# Editing a nanobody against ADP-ribosylation/crystallin J1

The target is ADP-ribosylation/crystallin J1 from Weeksellaceae, possibly a single domain of it, and the binder is a 118-residue nanobody. Every structure here is a model, and every binding effect is predicted from those models rather than measured.

Target sequence: MKTITLYRPVGEKEMILIIENNYKKFPPRLEWQPIFYPVLNVDYASEIAEKWNTRDEAGNYLGFVTEFEVLEEIVNKYPAQNVGARNHNELWVPSEEMDTFNQAIV

Starting nanobody: QVQLQESGGGLVQAGGSLRLSCAASGTTLSVMDVGWYRQAPGKERELVAGIMSRGVTTYADSVKSRFTISRDNAKNTVYLQMNSLKPEDTAVYYCAASGPHGDLEVYWGQGTQVTVSS

A model of the two together, with the target as the first chain:
């Protein structure tokens, strides 16, 4: 069974929710957020956490980079999207598909 | 310090129009996901419309075709155009913003009153 390593930058609130779910799943998005964004490399995740989360008053200036593995067959449903620099590669997972995505985290 | 300031509320007769503004300082709305909520007396706050940083919009069924959410990045402002207003639209309207990449931290404005008389 093959897996792909993914990353996600998170702030304080999301990290607390991850901890409350025993590090096994990401929490649902907010009501107006249609997309969940895992990213494909740690440097991109670190850039987001540094430029946004550590400067964000609402999150008490805390940023975290999570690292997790997902079943390759599930990752392949979401073609990588480049949204800027060469390493700005991310997946666009519809919020309504998050339960299935979370179940594929190993 | 991040601040969201709503404006444009007021008293209007049924069938009329208002445009609400949510102006931000201390942050850049163009990279954020922004929503408009409303709360009528005795009711829970409900999502009215949202606009994502990449332009995707959503609307509550009760306001579809009557309300339009838009963004002016040069003015760091999000608008809610409200047409064909009904007494049921009477509420305090709040803007909310969350950071990029589906962040769960939320900033709220102080709210602006919209009152629709028959």
């Amino acid at each position: 069974m093959k897996t792909i390593t993914l990353y996600r930058p998170v702030g304080e609130k999301e990290m607390i929710l991850i901890i409350e779910n025993n590090y096994k799943k990401f929490p649902p998005r907010l009501e107006w957020q249609p997309i969940f964004y895992p990213v494909l490399n740690v440097d991109y995740a670190s850039e987001i956490a540094e430029k946004w989360n550590t400067r964000d008053e609402a999150g008490n200036y805390l940023g975290f980079v999570t690292e997790f593995e997902v079943l390759e067959e599930i990752v392949n449903k979401y073609p990588a999207q480049n949204v800027g620099a060469r390493n700005h590669n991310e997946l666009w997972v519809p919020s309504e598909e998050m339960d299935t995505f979370n179940q594929a985290i190993v | 310090q991040v601040q969201l300031q709503e404006s444009g509320g007021g008293l209007v007769q049924a069938g009329g129009s208002l445009r609400l503004s949510c102006a931000a300082s201390g942050t850049t709305l163009s990279v954020m996901d922004v929503g408009w909520y409303r709360q009528a007396p005795g009711k829970e706050r409900e999502l009215v419309a949202g606009i994502m940083s990449r332009g995707v919009t959503t609307y509550a069924d009760s306001v579809k075709s009557r309300f339009t959410i838009s963004r002016d990045n040069a003015k760091n402002t999000v608008y809610l155009q409200m047409n064909s207003l009904k007494p049921e639209d009477t509420a305090v309207y709040y803007c909310a913003a969350s950071g990029p990449h589906g962040d769960l931290e939320v900033y709220w404005g102080q709210g602006t009153q919209v009152t629709v008389s028959s």

Numbering runs sequentially along each chain, with no antibody scheme. CDR3 makes most of the starting contacts, stretching from the target's W52 and Y37, past R8 and R29, to its loop at D56 to G59. The target's W32 meets all three CDRs and the nanobody's framework residues Y37 and L47.

Each design is made from the current lead, initially this starting nanobody, and compared with it. Edits carry forward only when they produce a new lead.

## Design 1: G102S

G102, in CDR3, hydrogen-bonds through its backbone to the target's R8 and R29. Serine brings a large predicted loss, and the model cannot place the nanobody with confidence. The backbone here may need glycine's flexibility or lack of bulk.

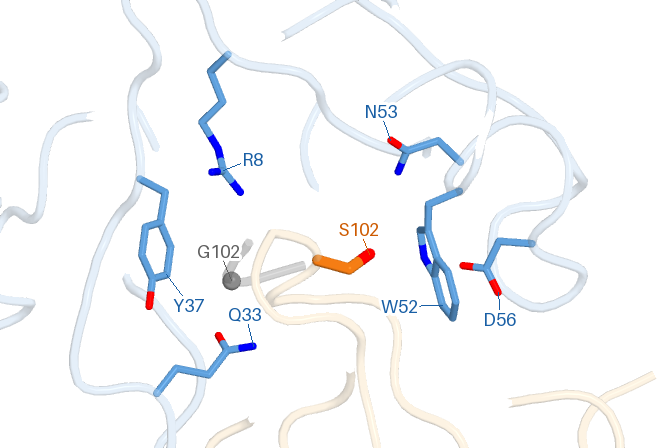
G102S overlaid on the earlier pose near target R8, Q33 and Y37, with the old side chain gray, the new one orange and target residues blue. In every panel, a dashed line is a polar contact in that particular model; some don't hold up in repeat predictions, and the text doesn't count them.

## Design 2: Y107W

Y107, at the end of CDR3, lies against the target's D56 and A58 and hydrogen-bonds to D56 and the backbone of E57 and A58. Tryptophan is predicted to weaken binding. The indole moves to the target's W52 and Y61, apparently a poor trade for tyrosine's hydrogen bonds.

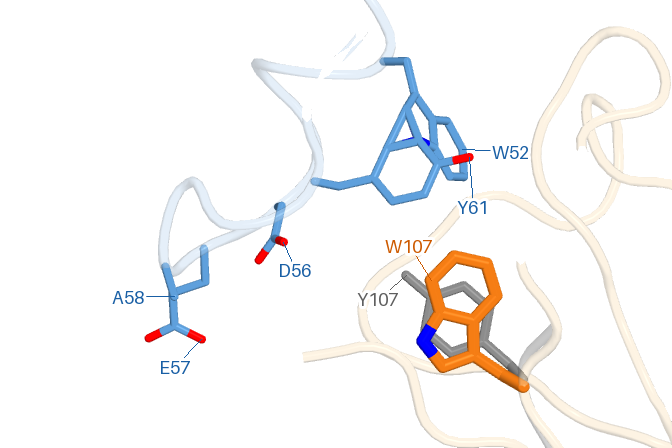
Y107W with target W52, D56, E57, A58 and Y61.

## Design 3: T27S

T27, in CDR1, only grazes the target's W52. The predicted effect of serine is negative. It grazes W52 just as before, and a few contacts even appear elsewhere, so the interface offers no explanation.

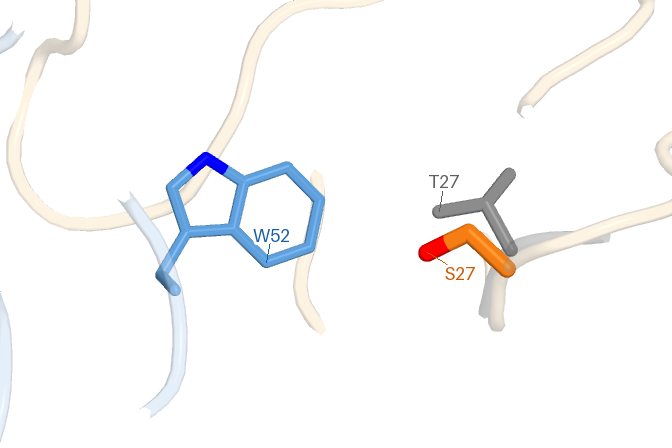
T27S with target W52.

## Design 4: V106I+Y107W

In CDR3, V106 rests on the target's L30 and W32, while Y107 holds its D56 to A58 loop. The pair is expected to reduce affinity sharply. I106 keeps valine's partners, but W107 finds no stable contact. Since Y107W alone costs less, the bulkier isoleucine may add to the penalty.

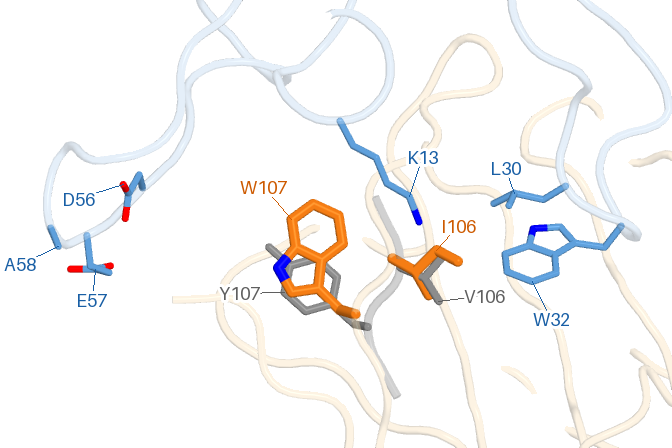
V106I+Y107W with target L30, W32, D56, E57 and A58.

## Design 5: L104G

L104, in CDR3, nestles among the target's E14, P27, R29 and L30. The glycine variant is a far poorer predicted binder, with no reliable pose. Removing the side chain probably empties a site that leucine fits well and loosens the loop.

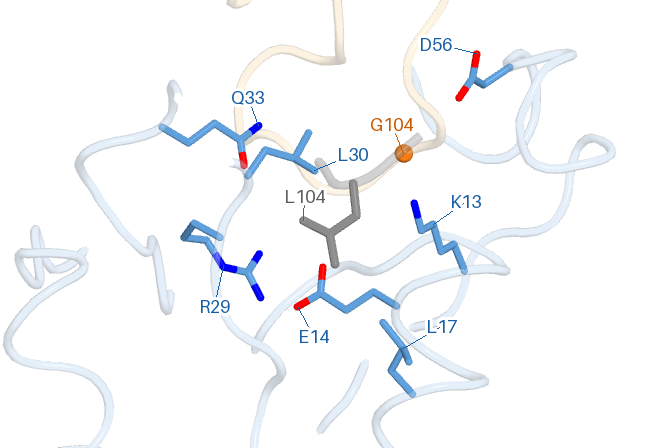
L104G overlaid on the earlier pose, with target E14, L17, R29 and L30.

## Design 6: R54Q+L104Y

R54, in CDR2, leans on the target's V83 and W92, and L104 sits between its E14 and L30. Together the edits give a large predicted loss. Q54 shifts to the target's Y37. Y104 keeps leucine's partners, adds L17 and P28, and hydrogen-bonds to the P28 backbone, but the nanobody's D33 and A96 lose the target's W32. The larger ring may displace the binder, though R54Q could also be responsible.

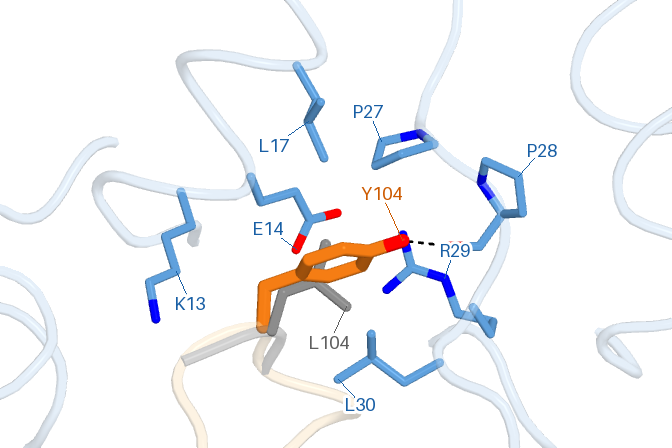
L104Y with target E14, L17, P27, P28, R29 and L30.

## Design 7: A96P

A96, at the base of CDR3, touches the target's W32. Proline is predicted to strengthen binding, and this design becomes the current lead. P96 still meets W32, while the nanobody's V31 gains the target's W52 and its R54 forms a salt bridge with E90. A little more nonpolar surface against W32 may help, as may a better-set loop base.

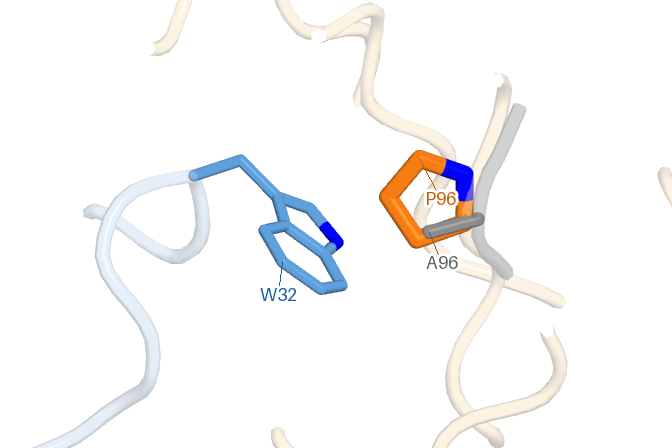
A96P with target W32.

## Design 8: P100L

P100, in CDR3, sits against the target's W52. Leucine is expected to reduce affinity. It reaches W52 too, but the nanobody's V31 loses that residue and H101 loses its hydrogen bond to the target's Y44. Proline's ring probably helps position its neighbors.

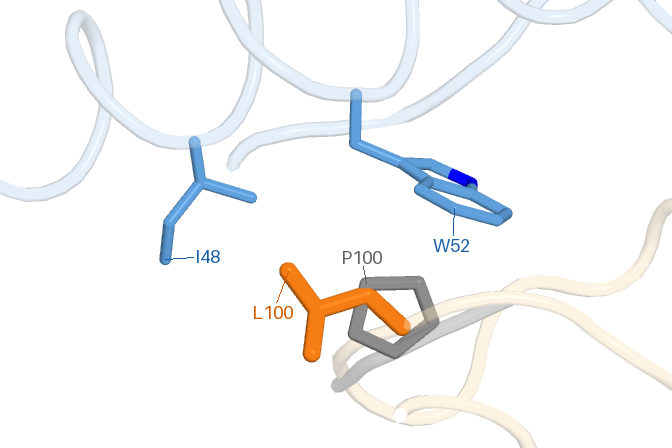
P100L with target I48 and W52.

## Design 9: V34N+G99L

V34 in CDR1 and G99 in CDR3 only brush the target, at W32 and W52 respectively. The predicted effect is strongly negative. N34 remains marginal, while L99 contacts the target's W52 and D56 and makes a backbone hydrogen bond to Q33. The nanobody's M32 and P100 lose W52, suggesting that leucine rearranges the loop. N34 may separately disturb the fold, since this position usually faces the core.

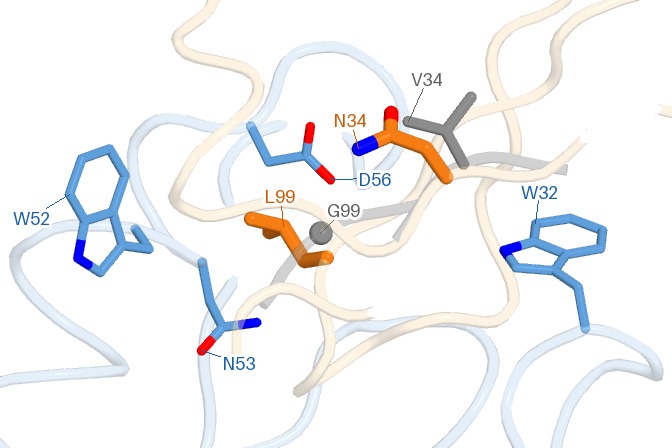
V34N+G99L with target W32, W52, N53 and D56.

## Design 10: D33N+G102Y

Both old residues make backbone hydrogen bonds, D33 in CDR1 to the target's W32 and G102 to its R8 and R29. This is a much poorer predicted binder. N33 hardly meets W32. Y102 keeps R29 and lies on the target's Q33, I35 and Y37, but loses R8. That fits a preference for glycine at 102, although D33N may share the cost.

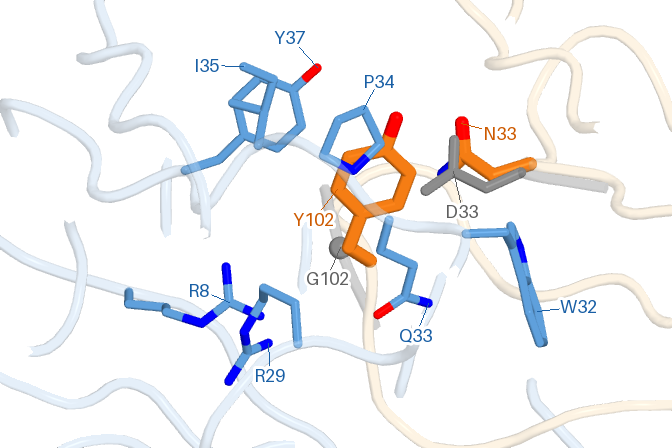
D33N+G102Y with target R8, R29, W32, Q33, I35 and Y37.

## Design 11: P96G+L104A

P96 contacts the target's W32, and L104 its E14, P27, R29 and L30. Shrinking both is predicted to weaken binding greatly, and no trustworthy pose emerges. Lost nonpolar packing at two sites is a plausible cause, but their shares cannot be separated.

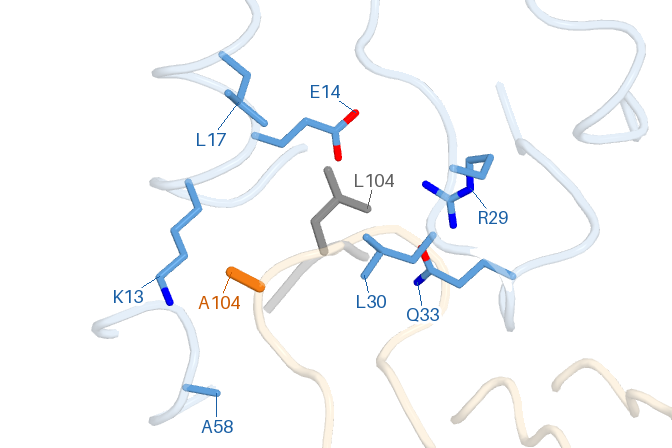
L104A with target E14, L17, R29 and L30.

## Design 12: Y107W

This edit returns, now alongside P96, with Y107 still hydrogen-bonded to the target's D56 to A58 loop. The result is a predicted loss. W107 again settles on the target's W52 and Y61, which suggests that the loop's preference for tyrosine holds with either residue at 96.

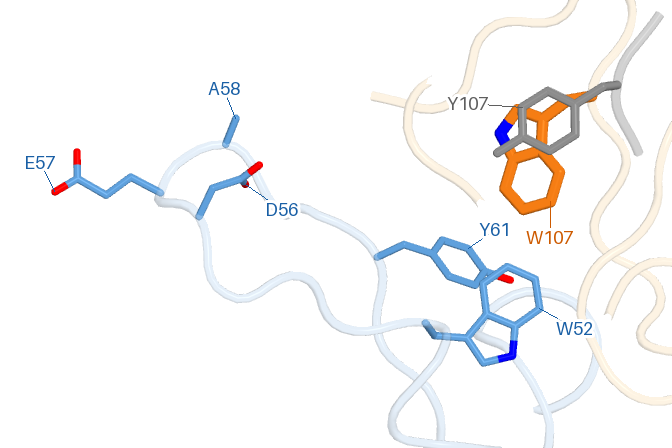
Y107W with target W52, D56, E57, A58 and Y61.

## Design 13: M52T+P100S

In the current lead, M52 of CDR2 covers the target's Q33 and P34, and P100 meets its W52. Affinity is expected to fall steeply. T52 retains only P34, and S100 leaves W52 for a backbone hydrogen bond to R29. The nanobody's H101 loses its bonds to R8 and Y44, again hinting that proline organizes this stretch, though M52T may contribute.

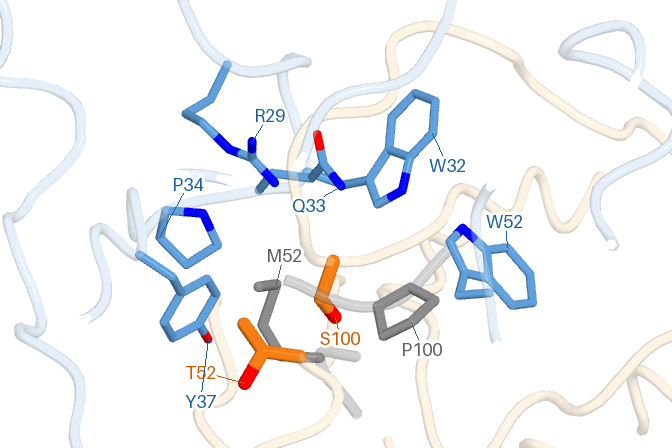
M52T+P100S with target R29, Q33, P34 and W52.

## Design 14: G99N

G99 makes only glancing contact with the target's W52. Asparagine produces a large predicted loss and leaves the pose uncertain. Taken with the G99L design, this suggests that glycine matters for the shape of CDR3, however little it touches.

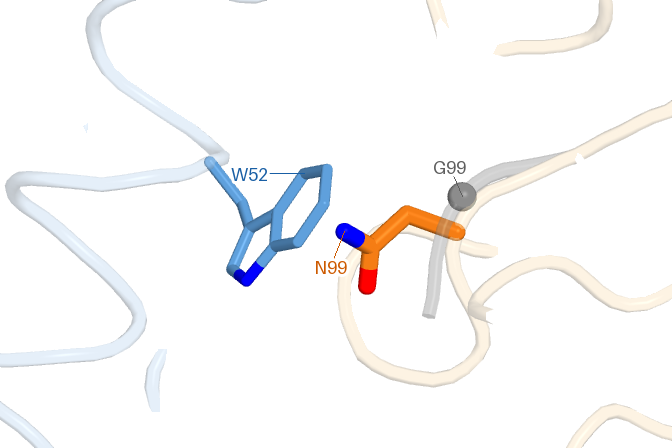
G99N with target W52.

## Design 15: D103S+E105D

In CDR3, D103 makes a backbone hydrogen bond to the target's Q33 and sits near the like charges of E14 and D56. E105, near the target's acidic E12, bonds to the backbone of E12 and K13 and lies against K13, A58 and G59. Predicted binding is essentially unchanged, so neither edit is kept. S103 preserves the Q33 bond without the charge. D105 keeps both backbone bonds but now lies close to D56, so one repulsion may simply replace another.

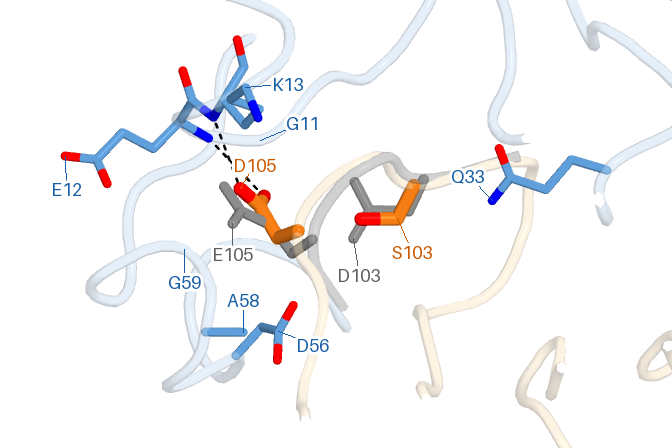
D103S+E105D with target G11, E12, K13, Q33, D56, A58 and G59.

## Design 16: E105V

E105 hydrogen-bonds to the target's backbone at E12 and K13, despite the nearby E12 carboxylate. Valine is predicted to weaken binding markedly. It still touches A58 and G59 but cannot make those bonds. Since aspartate keeps them and is tolerated in design 15, they probably outweigh the repulsion.

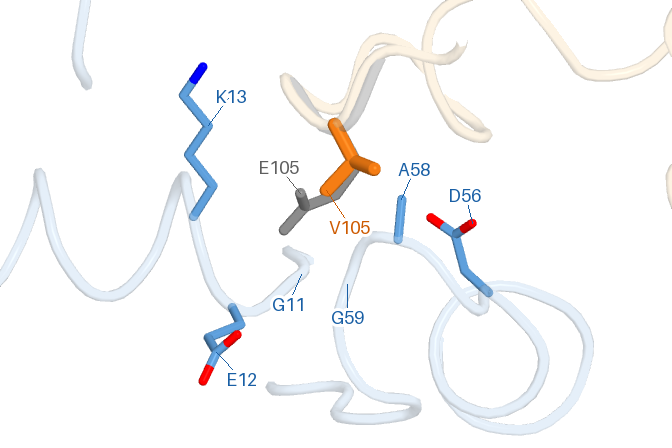
E105V with target E12, K13, A58 and G59.

## Design 17: D103W+Y107I

D103 bonds to the target's Q33 through its backbone, and Y107 engages D56, E57 and A58. The combination is a far poorer predicted binder. W103 keeps Q33, contacts the target's P9, V10, G11 and A49, and hydrogen-bonds to the P9 backbone, while I107 has no lasting partner. Losing tyrosine is a likely cost, and the effect of W103 alone is unknown.

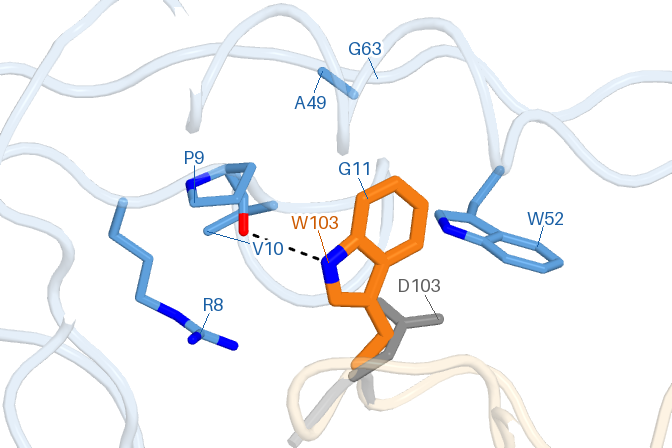
D103W with target P9, V10, G11 and A49.

## Design 18: D103G+Y107S

The same two residues change, D103 beside the target's Q33 and Y107 on its D56 to A58 loop. A large predicted loss follows. G103 retains the backbone bond to Q33, but S107 just skims A58. A hydroxyl on so short a side chain presumably cannot stand in for tyrosine, and glycine may also loosen the loop.

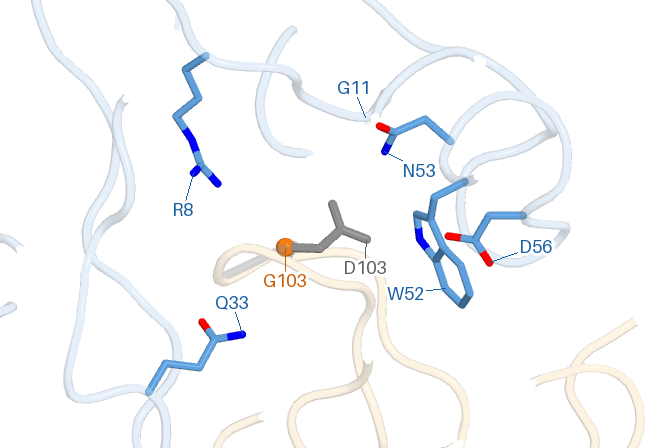
D103G with target R8, G11, Q33 and D56.

## Design 19: P96W+H101K

P96 rests on the target's W32. H101, in CDR3, contacts the target's Y37 and I48, hydrogen-bonds to Y44 and E90, and bonds to R8 through its backbone. The pair is expected to enhance affinity and becomes the current lead.

W96 lies against the target's W32, joined by the nanobody's framework W108. K101 gives up Y44 and I48, keeps R8 and Y37, and forms a salt bridge with E90 as R54 loses its own. More aromatic packing and a well-placed positive charge are both plausible reasons, but neither edit is tested alone.

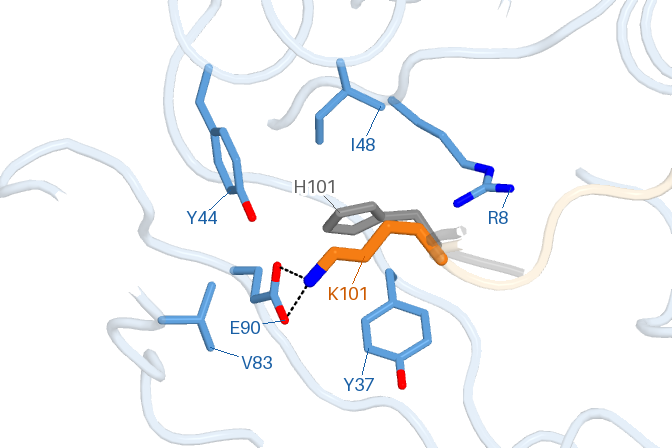
H101K with target R8, Y37, Y44, I48 and E90.

## The best design

Design 19 is the best overall, a better predicted binder than the start, with a confidently modelled interface. It differs from the start by A96W+H101K, with position 96 reached by way of proline.

Final nanobody: QVQLQESGGGLVQAGGSLRLSCAASGTTLSVMDVGWYRQAPGKERELVAGIMSRGVTTYADSVKSRFTISRDNAKNTVYLQMNSLKPEDTAVYYCWASGPKGDLEVYWGQGTQVTVSS

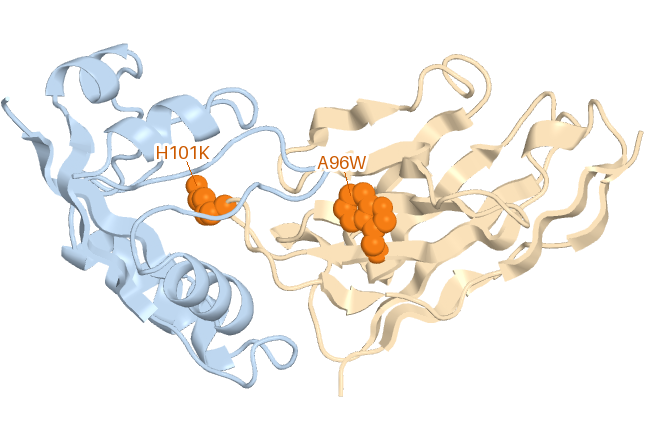
The final complex, with the target pale blue, the nanobody pale orange and side chains that differ from the start as orange spheres.

## What this target wants

The predictions favor an interface carried by CDR3. They favor nonpolar cover for the target's W32, with proline or tryptophan at nanobody position 96 alongside V106 and framework Y37, L47 and W108. Lysine at 101 appears to suit the target's E90, though the evidence comes only in combination with W96.

Along the rest of the loop, the models prefer glycine at 99 and 102, proline at 100 against the target's W52, and leucine at 104 between its E14 and L30. They favor a carboxylate at 105 for the target's E12 and K13 backbone, and tyrosine at 107 for its D56 to A58 loop. Position 103 looks more permissive, accepting serine when paired with D105.

The predictions argue against adding side chains at the two glycines, shrinking or enlarging L104, replacing P100 or Y107, and making 105 hydrophobic. Extra contacts from a bulkier residue are a poor guide when they displace the hydrogen bonds and packing already in place.